Researcher: The target is phage tail assembly chaperone G from Streptococcus.

Target sequence: MSKLKITIKNKYGEEEVRRSKEITARDYRDFLVLRKKTESEEVDAVEVFDLELEFIVGLFEDVTVDELLDYTDYRQIYEIYLKVYEHLVGGGSDDEEGKK

Starting binder sequence: SDEGLSPEERRVRRSNQLAYEFFLMKVPQLVRHFRHAHPGGSPALFRRVEQIVERQTREAEKLFGKPVTEFNASEAIDAIFAIHDELDELAQ

Computed backbone of the complex, before any changes:
């Protein structure tokens, strides 16, 4: 399974590609925990946004929450999270197993 | 179904399915945020919120020429932000 790659902006407005750590079963479990928590009626959208950012950042050794908040626009953060979602939920590797 | 689709068409269909699932995850979060910001809001106010969600979804479908279930990632995110922006305007 290949590592996840994202594009972010640095403080000069330049695009940089970052690669995730090896994605493990613990990361997937943490994603399921995130999904359960963020789907609760008890968590507002600001708190959801913060939880999602912390999860994204935790997949990388060289990405910080402040870096994303300060230099990457809000739309681009949604694009990053959707890419993370696709990687984790979509399986990512080989989809030849079309039995269902 | 994906019968008769090329491998590329299957990948696109799966990608669009994930984009739609993302839309279905995010839009209720926008509505919930609005509710949390307006704890004394009337039933009429929240009916306007639902009307905004429905109308902005239909406007996005008209813009992109297809149902929201077939949007790609960019289109799904555009639709989410159209909803977000109008809810922000309603909130003043």
């Amino acid at each position: 399974m290949s590592k996840l790659k994202i594009t972010i902006k640095n403080k000069y407005g330049e695009e940089e590609v970052r690669r995730s750590k090896e994605i493990t079963a613990r990361d997937y479990r943490d994603f399921l925990v995130l999904r359960k928590k963020t789907e609760s009626e008890e968590v507002d959208a600001v708190e959801v946004f913060d939880l999602e950012l912390e999860f994204i950042v935790g997949l990388f050794e060289d990405v910080t929450v402040d870096e994303l908040l300060d230099y990457t626009d809000y739309r681009q953060i949604y694009e990053i999270y959707l890419k993370v979602y696709e990687h984790l939920v979509g399986g990512g590797s080989d989809d030849e197993e079309g039995k269902k | 179904s994906d019968e008769g689709l090329s491998p590329e068409e299957r990948r696109v269909r799966r990608s669009n399915q994930l984009a739609y699932e993302f839309f279905l995850m995010k839009v209720p979060q926008l509505v919930r945020h609005f509710r949390h910001a307006h704890p004394g809001g009337s039933p009429a106010l929240f009916r306007r919120v639902e009307q905004i969600v429905e109308r902005q979804t239909r406007e996005a479908e008209k813009l992109f020429g297809k149902p929201v279930t077939e949007f790609n990632a960019s289109e799904a995110i555009d639709a989410i932000f159209a909803i977000h922006d109008e809810l922000d305007e309603l909130a003043q």

Modeller: All the structures and binding effects we discuss are computed, not measured.

Researcher: What does A73Y do? In helix 3 of the binder, A73 rests against the target's L82.

Modeller: It is predicted to be highly damaging. The tyrosine keeps L82 and hydrogen-bonds to target E86, but binder L18 and I80 lose contact with target Y85 and Y78, respectively. The bulky ring may disturb how both helices sit.

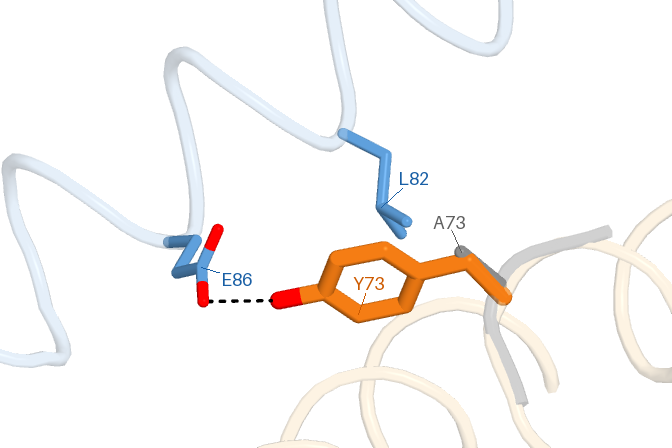
A73Y near target L82 and E86, with the old side chain in gray, the new one in orange and target residues in blue. Here and below, any dashes link polar atoms that lie close in one sampled model; the text follows the consensus of the predictions, so the two can differ.

Researcher: And R14L+R32L, in helix 1? R14 grazes target V89 and G90, while R32 hydrogen-bonds to the backbone of T38 and V43 and lies against E41.

Modeller: That pair is predicted to be damaging. L14 reaches target K99 and L32 keeps E41, but leucine's side chain cannot make those hydrogen bonds. Their loss is a plausible cause, though neither mutation is seen alone.

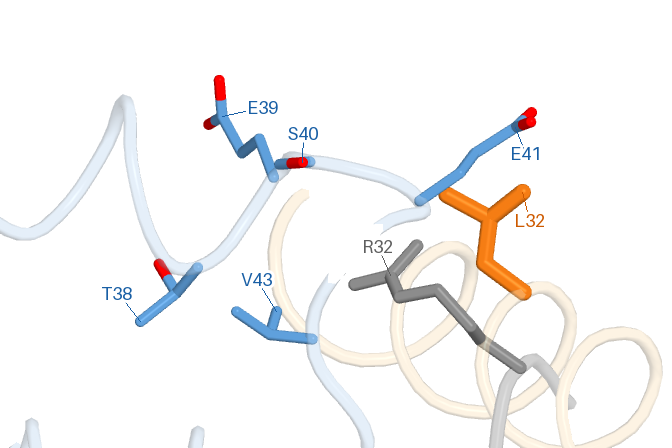
R32L beside target T38, E41 and V43.

Researcher: How about H33L+H36V, further along that helix? H33 touches target A45, and H36 contacts D44 and bonds to the E41 backbone.

Modeller: This variant is predicted to be advantageous and becomes the reference. L33 spreads across target D44, A45 and V48, while V36 keeps D44 without the hydrogen bond. Better nonpolar packing may explain the pair's gain.

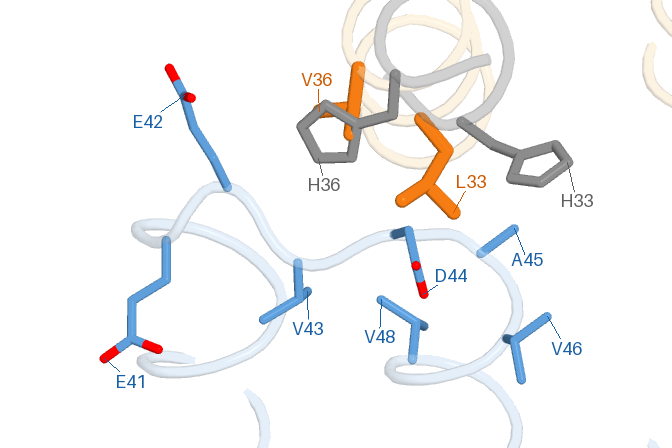
H33L+H36V with target E41, D44, A45 and V48.

Researcher: In helix 3, I77 sits among target R75, Y78, E79 and L82. What happens with I77Y?

Modeller: The prediction is that it is severely damaging. Tyrosine bonds to the R75 backbone but gives up L82, and binder E21 and M25 lose target Y85 and Y81, respectively. The ring probably fits this site poorly.

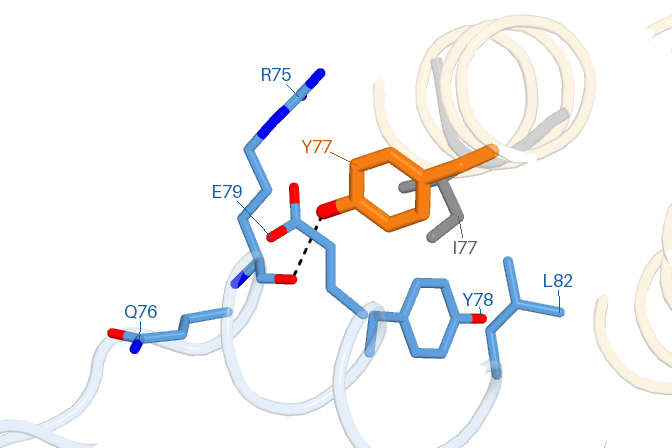
I77Y among target R75, Y78, E79 and L82.

Researcher: What about L33V+V36R? L33 covers target D44, A45 and V48, and V36 touches D44.

Modeller: Those are predicted to be tolerated, with no real change, so the reference stays. V33 loses V48, which binder Q29 picks up, and R36 lies along target E42 to D44, bonding to the E42 backbone. Gains and losses may cancel.

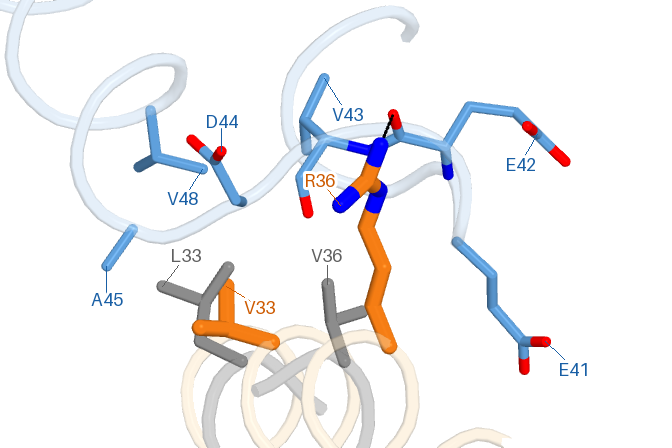
L33V+V36R with target E42, V43, D44, A45 and V48.

Researcher: And A19G+F22L, in helix 1? A19 only brushes target L82, while F22 nestles against Y81, L82 and Y85.

Modeller: Together they are predicted to be highly damaging, and no reliable bound arrangement emerges. Glycine could weaken the helix, and leucine could fill the aromatic patch less well, but the effects cannot be separated.

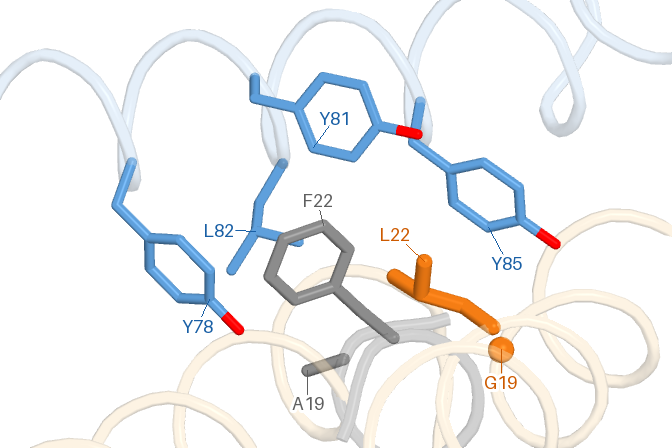
A19G+F22L with target Y81, L82 and Y85.

Researcher: What of L33S+S74N? L33 lies on target D44, A45 and V48, and binder S74 skims R75.

Modeller: This combination is predicted to be tolerated, leaving the reference in place. S33 loses V48 but bonds to the A45 backbone, and N74 remains peripheral. A polar contact may substitute for some packing at position 33.

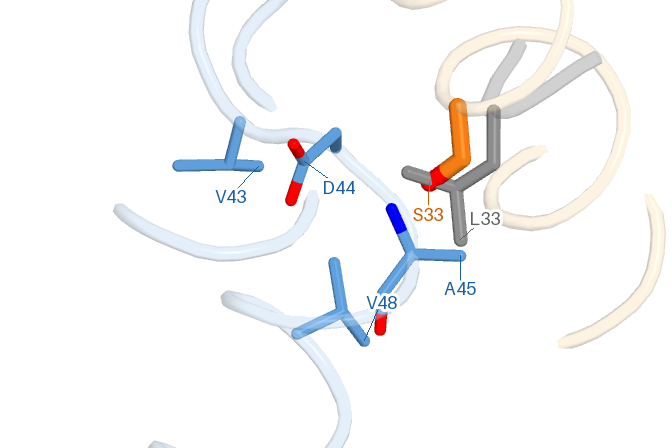
L33S near target D44, A45 and V48.

Researcher: How does A73D fare, replacing the alanine against target L82?

Modeller: It is predicted to be advantageous, and we carry it forward in the reference. Aspartate keeps L82 but sits near target E86, where like charges should repel. The contacts do not explain the gain.

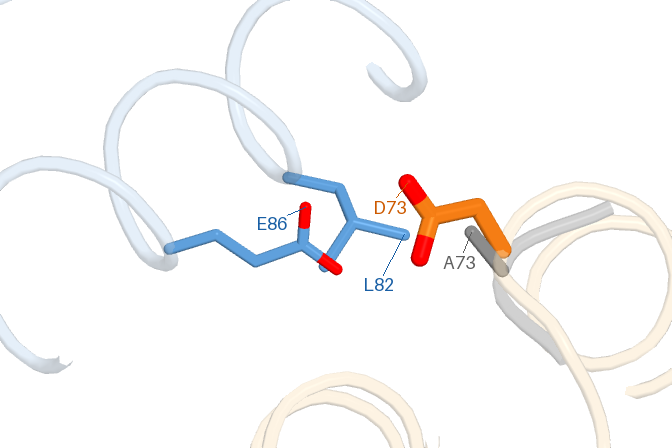
A73D beside target L82 and E86.

Researcher: Binder F81, in helix 3, leans on target Y74, R75 and Y78. What does F81V do?

Modeller: It is predicted to be damaging. Valine keeps R75 and Y78 but loses Y74, and several helix 1 contacts shift. The smaller side chain probably leaves this end of the interface underfilled.

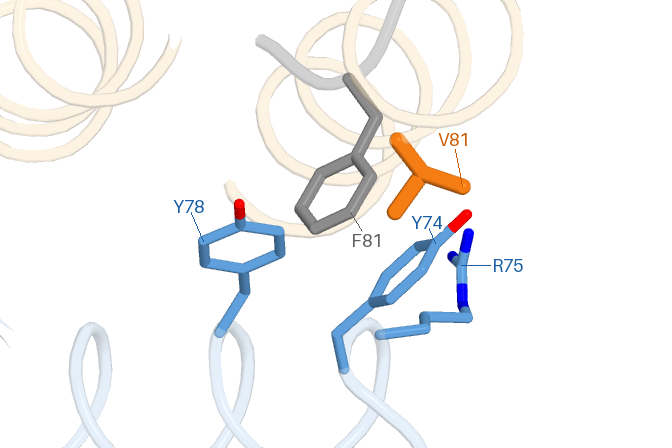
F81V with target Y74, R75 and Y78.

Researcher: And A19L+R32E? A19 is at the fringe of target L82 and E86, while R32 now bonds to the T38 backbone and touches E39.

Modeller: That variant is predicted to be severely damaging. L19 gains packing on L82 and E86, but E32 exchanges its contacts for A45, and binder E21 loses target Y85. Placing a negative charge beside an acidic stretch may contribute.

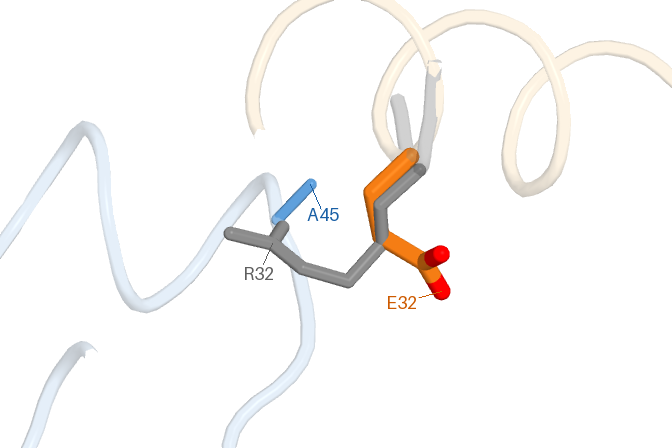
R32E near target A45, with the old binder overlaid on the new pose.

Researcher: What about S15K+F22L? S15 has only a glancing contact with target E86, and F22 meets Y81, L82 and Y85.

Modeller: Here the pair is predicted to be highly damaging. K15 hardly engages E86, and L22 loses Y85. Both variants containing F22L fare badly, suggesting that the ring matters, although each carries another mutation.

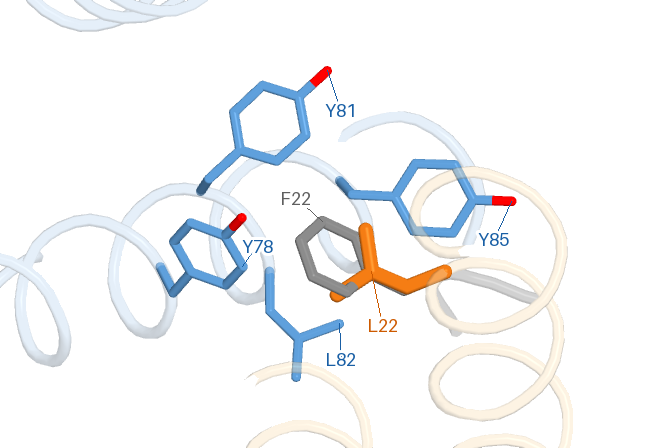
F22L with target Y81, L82 and Y85.

Researcher: K26, in helix 1, forms a salt bridge with target E52 and rests on Y78. What happens with K26Q?

Modeller: It is predicted to be tolerated, so the reference is unchanged. Glutamine makes little contact, but binder Q29 now hydrogen-bonds to E52 and M25 reaches target F31, which may compensate for the lost bridge.

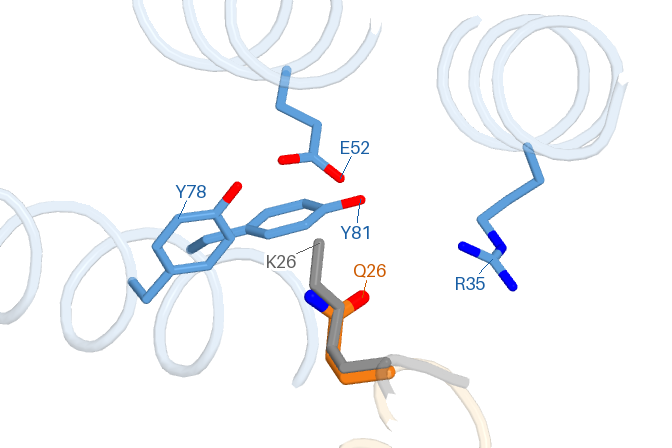
K26Q near target E52, Y78 and Y81.

Researcher: And L30Y+D73R? L30 grazes target Y78, while D73 touches L82 close to E86.

Modeller: They are predicted to be damaging together. Y30 packs against Y78 and hydrogen-bonds to it, and R73 forms a salt bridge with E86. These attractive-looking contacts do not account for the decline.

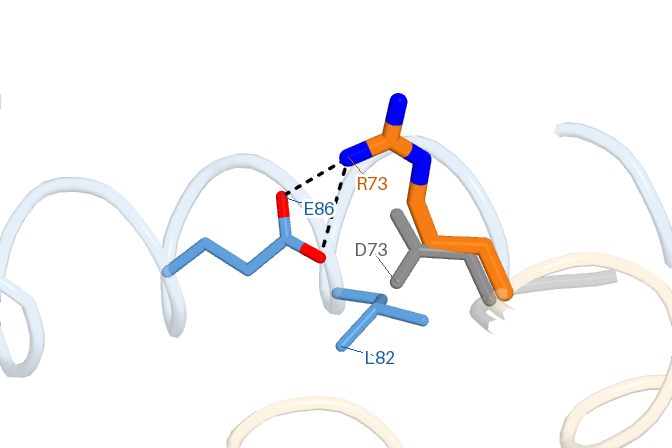
D73R beside target L82 and E86.

Researcher: How about K26R+I77V? K26 contacts target E52 and Y78, and I77 contacts R75, Y78 and L82.

Modeller: The modelled effect is strongly damaging. R26 retains the salt bridge, but positions 26, 77 and 81 of the binder all lose their packing on target Y78. A new hydrogen bond to it from H84 apparently cannot replace that enclosure.

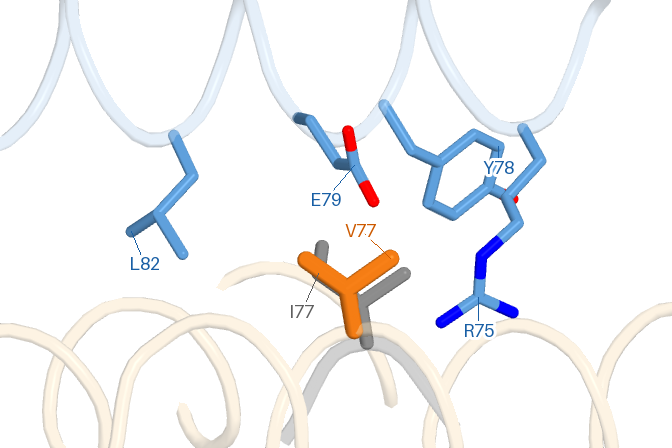
I77V among target R75, Y78, E79 and L82.

Researcher: What of F22M+H84Y? F22 lies against target Y81, L82 and Y85, and H84, in helix 3, now only brushes Y74.

Modeller: This is predicted to be highly damaging, with no dependable pose to inspect. It fits a need for the ring at 22, but H84Y could also be responsible.

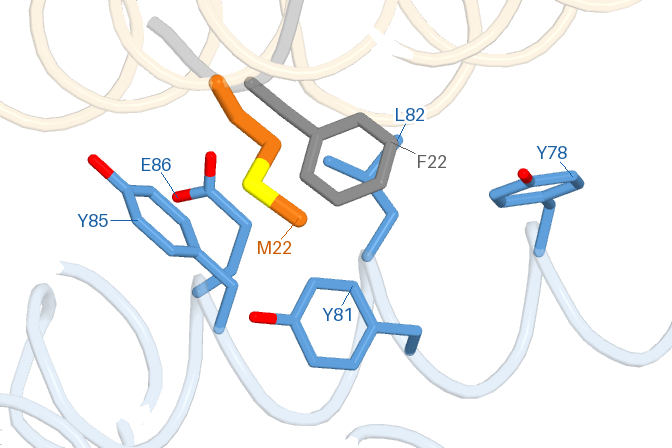
F22M with target Y81, L82 and Y85.

Researcher: And K26Q+F81V together? K26 pairs with target E52, binder F81 meets Y74 and R75, and both touch Y78.

Modeller: Combined, they are predicted to be severely damaging, more so than either alone, and the binder finds no convincing placement. Weakening two supports around Y78 may exceed what the neighbors can make up.

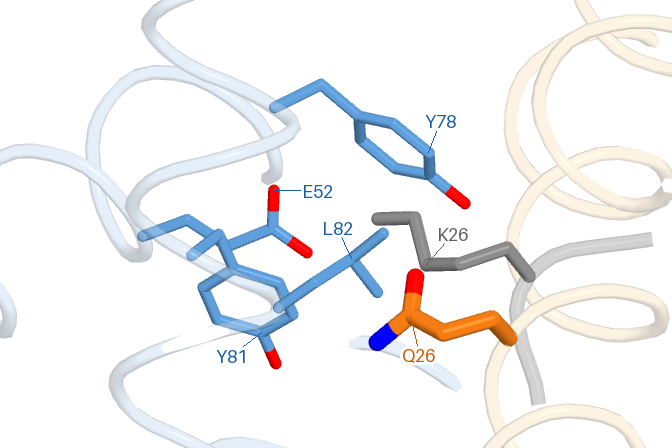
K26Q with target E52, Y78 and Y81.

Researcher: Q29, in helix 1, sits loosely near target T38, V48 and E52. What does Q29K do?

Modeller: It is predicted to be damaging, despite a new hydrogen bond to T38 and a salt bridge with E52. The contacts give no clear reason, though binder K26 already pairs with that glutamate.

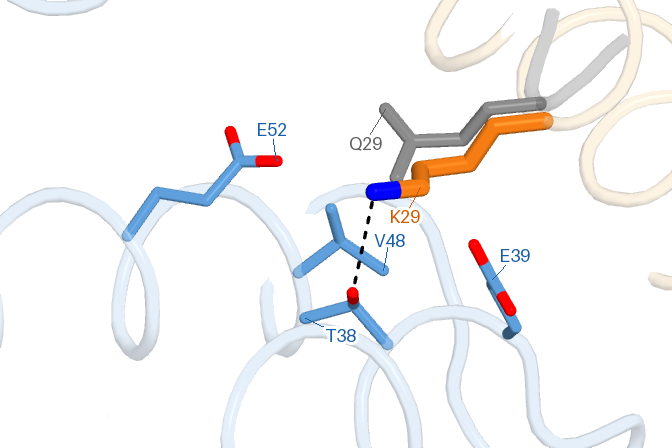
Q29K near target T38, V48 and E52.

Researcher: What about R32K+D73T? R32 bonds to the target's T38 backbone and touches E39, while D73 rests on L82 near E86.

Modeller: That pair is predicted to be highly damaging. K32 bonds to the backbone of T38 and S40, and T73 bonds to E86, so the contacts leave the loss unexplained. Every variant that bonds position 73 to E86 fares worse, which need not make that bond the cause.

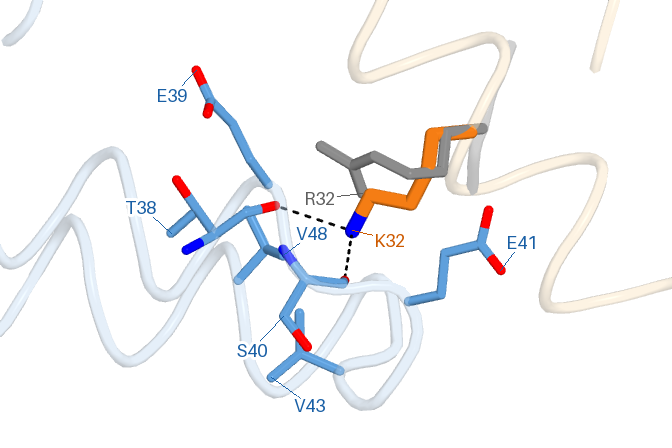
R32K with target T38, E39, S40 and E41.

Researcher: And F81V+H84K? Binder F81 leans on target Y74, R75 and Y78, while H84 skims Y74.

Modeller: This variant is predicted to be advantageous and becomes the reference. V81 keeps all three contacts, K84 packs on Y74 and Y78, and binder S74 and D85 hydrogen-bond to target R75 and Y74, respectively. Since F81V alone is damaging, H84K makes the difference in this background, perhaps because its long chain covers what the smaller valine exposes.

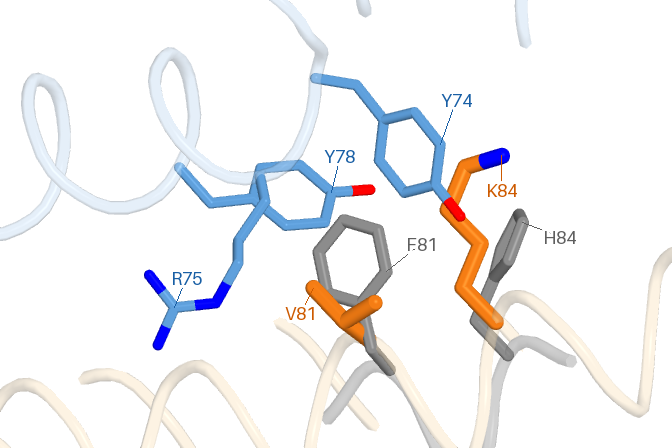
F81V+H84K with target Y74, R75 and Y78.

Researcher: Which design is best overall?

Modeller: The one carrying H33L+H36V+A73D+F81V+H84K, which is predicted to bind far better than the start, with a confidently modelled interface.

Final binder sequence: SDEGLSPEERRVRRSNQLAYEFFLMKVPQLVRLFRVAHPGGSPALFRRVEQIVERQTREAEKLFGKPVTEFNDSEAIDAIVAIKDELDELAQ

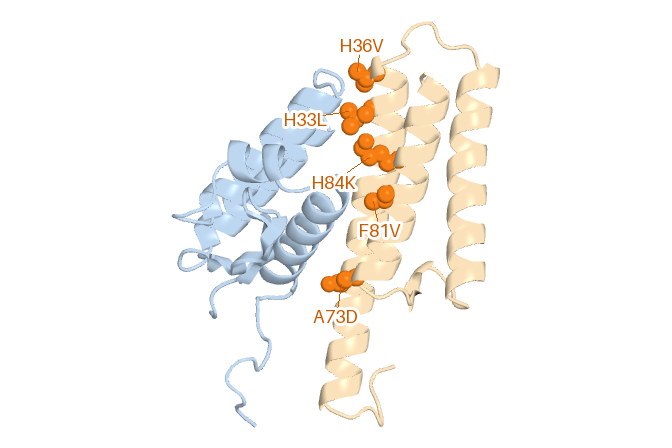
The final complex, with the target in pale blue, the binder in pale orange and side chains that differ from the start as orange spheres.

Researcher: What does this target want from a binder?

Modeller: The predictions favor close packing along the target helix running from Y74 to V89. On binder helix 1, that means phenylalanine at 22 against target Y81, L82 and Y85, supported by L18, E21 and M25. On helix 3, it means isoleucine at 77, with I80 and the V81 and K84 pair, around target Y78. Binder D78 adds a salt bridge to target R75.

They also favor arginine at binder position 32 for backbone hydrogen bonds around target T38, and aspartate at 73. Leucine and valine suit 33 and 36, though these positions accept some polar replacements. Lysine at 26 pairs with target E52 but can give way to glutamine when the rest is intact.

The predictions argue against tyrosine at 73 or 77, lysine at 29, shrinking 81 on its own, and stripping several contacts from target Y78 at once. Replacing F22 or R32 looks risky, though that evidence comes only from paired mutations. An extra hydrogen bond or salt bridge does not by itself signal better predicted binding.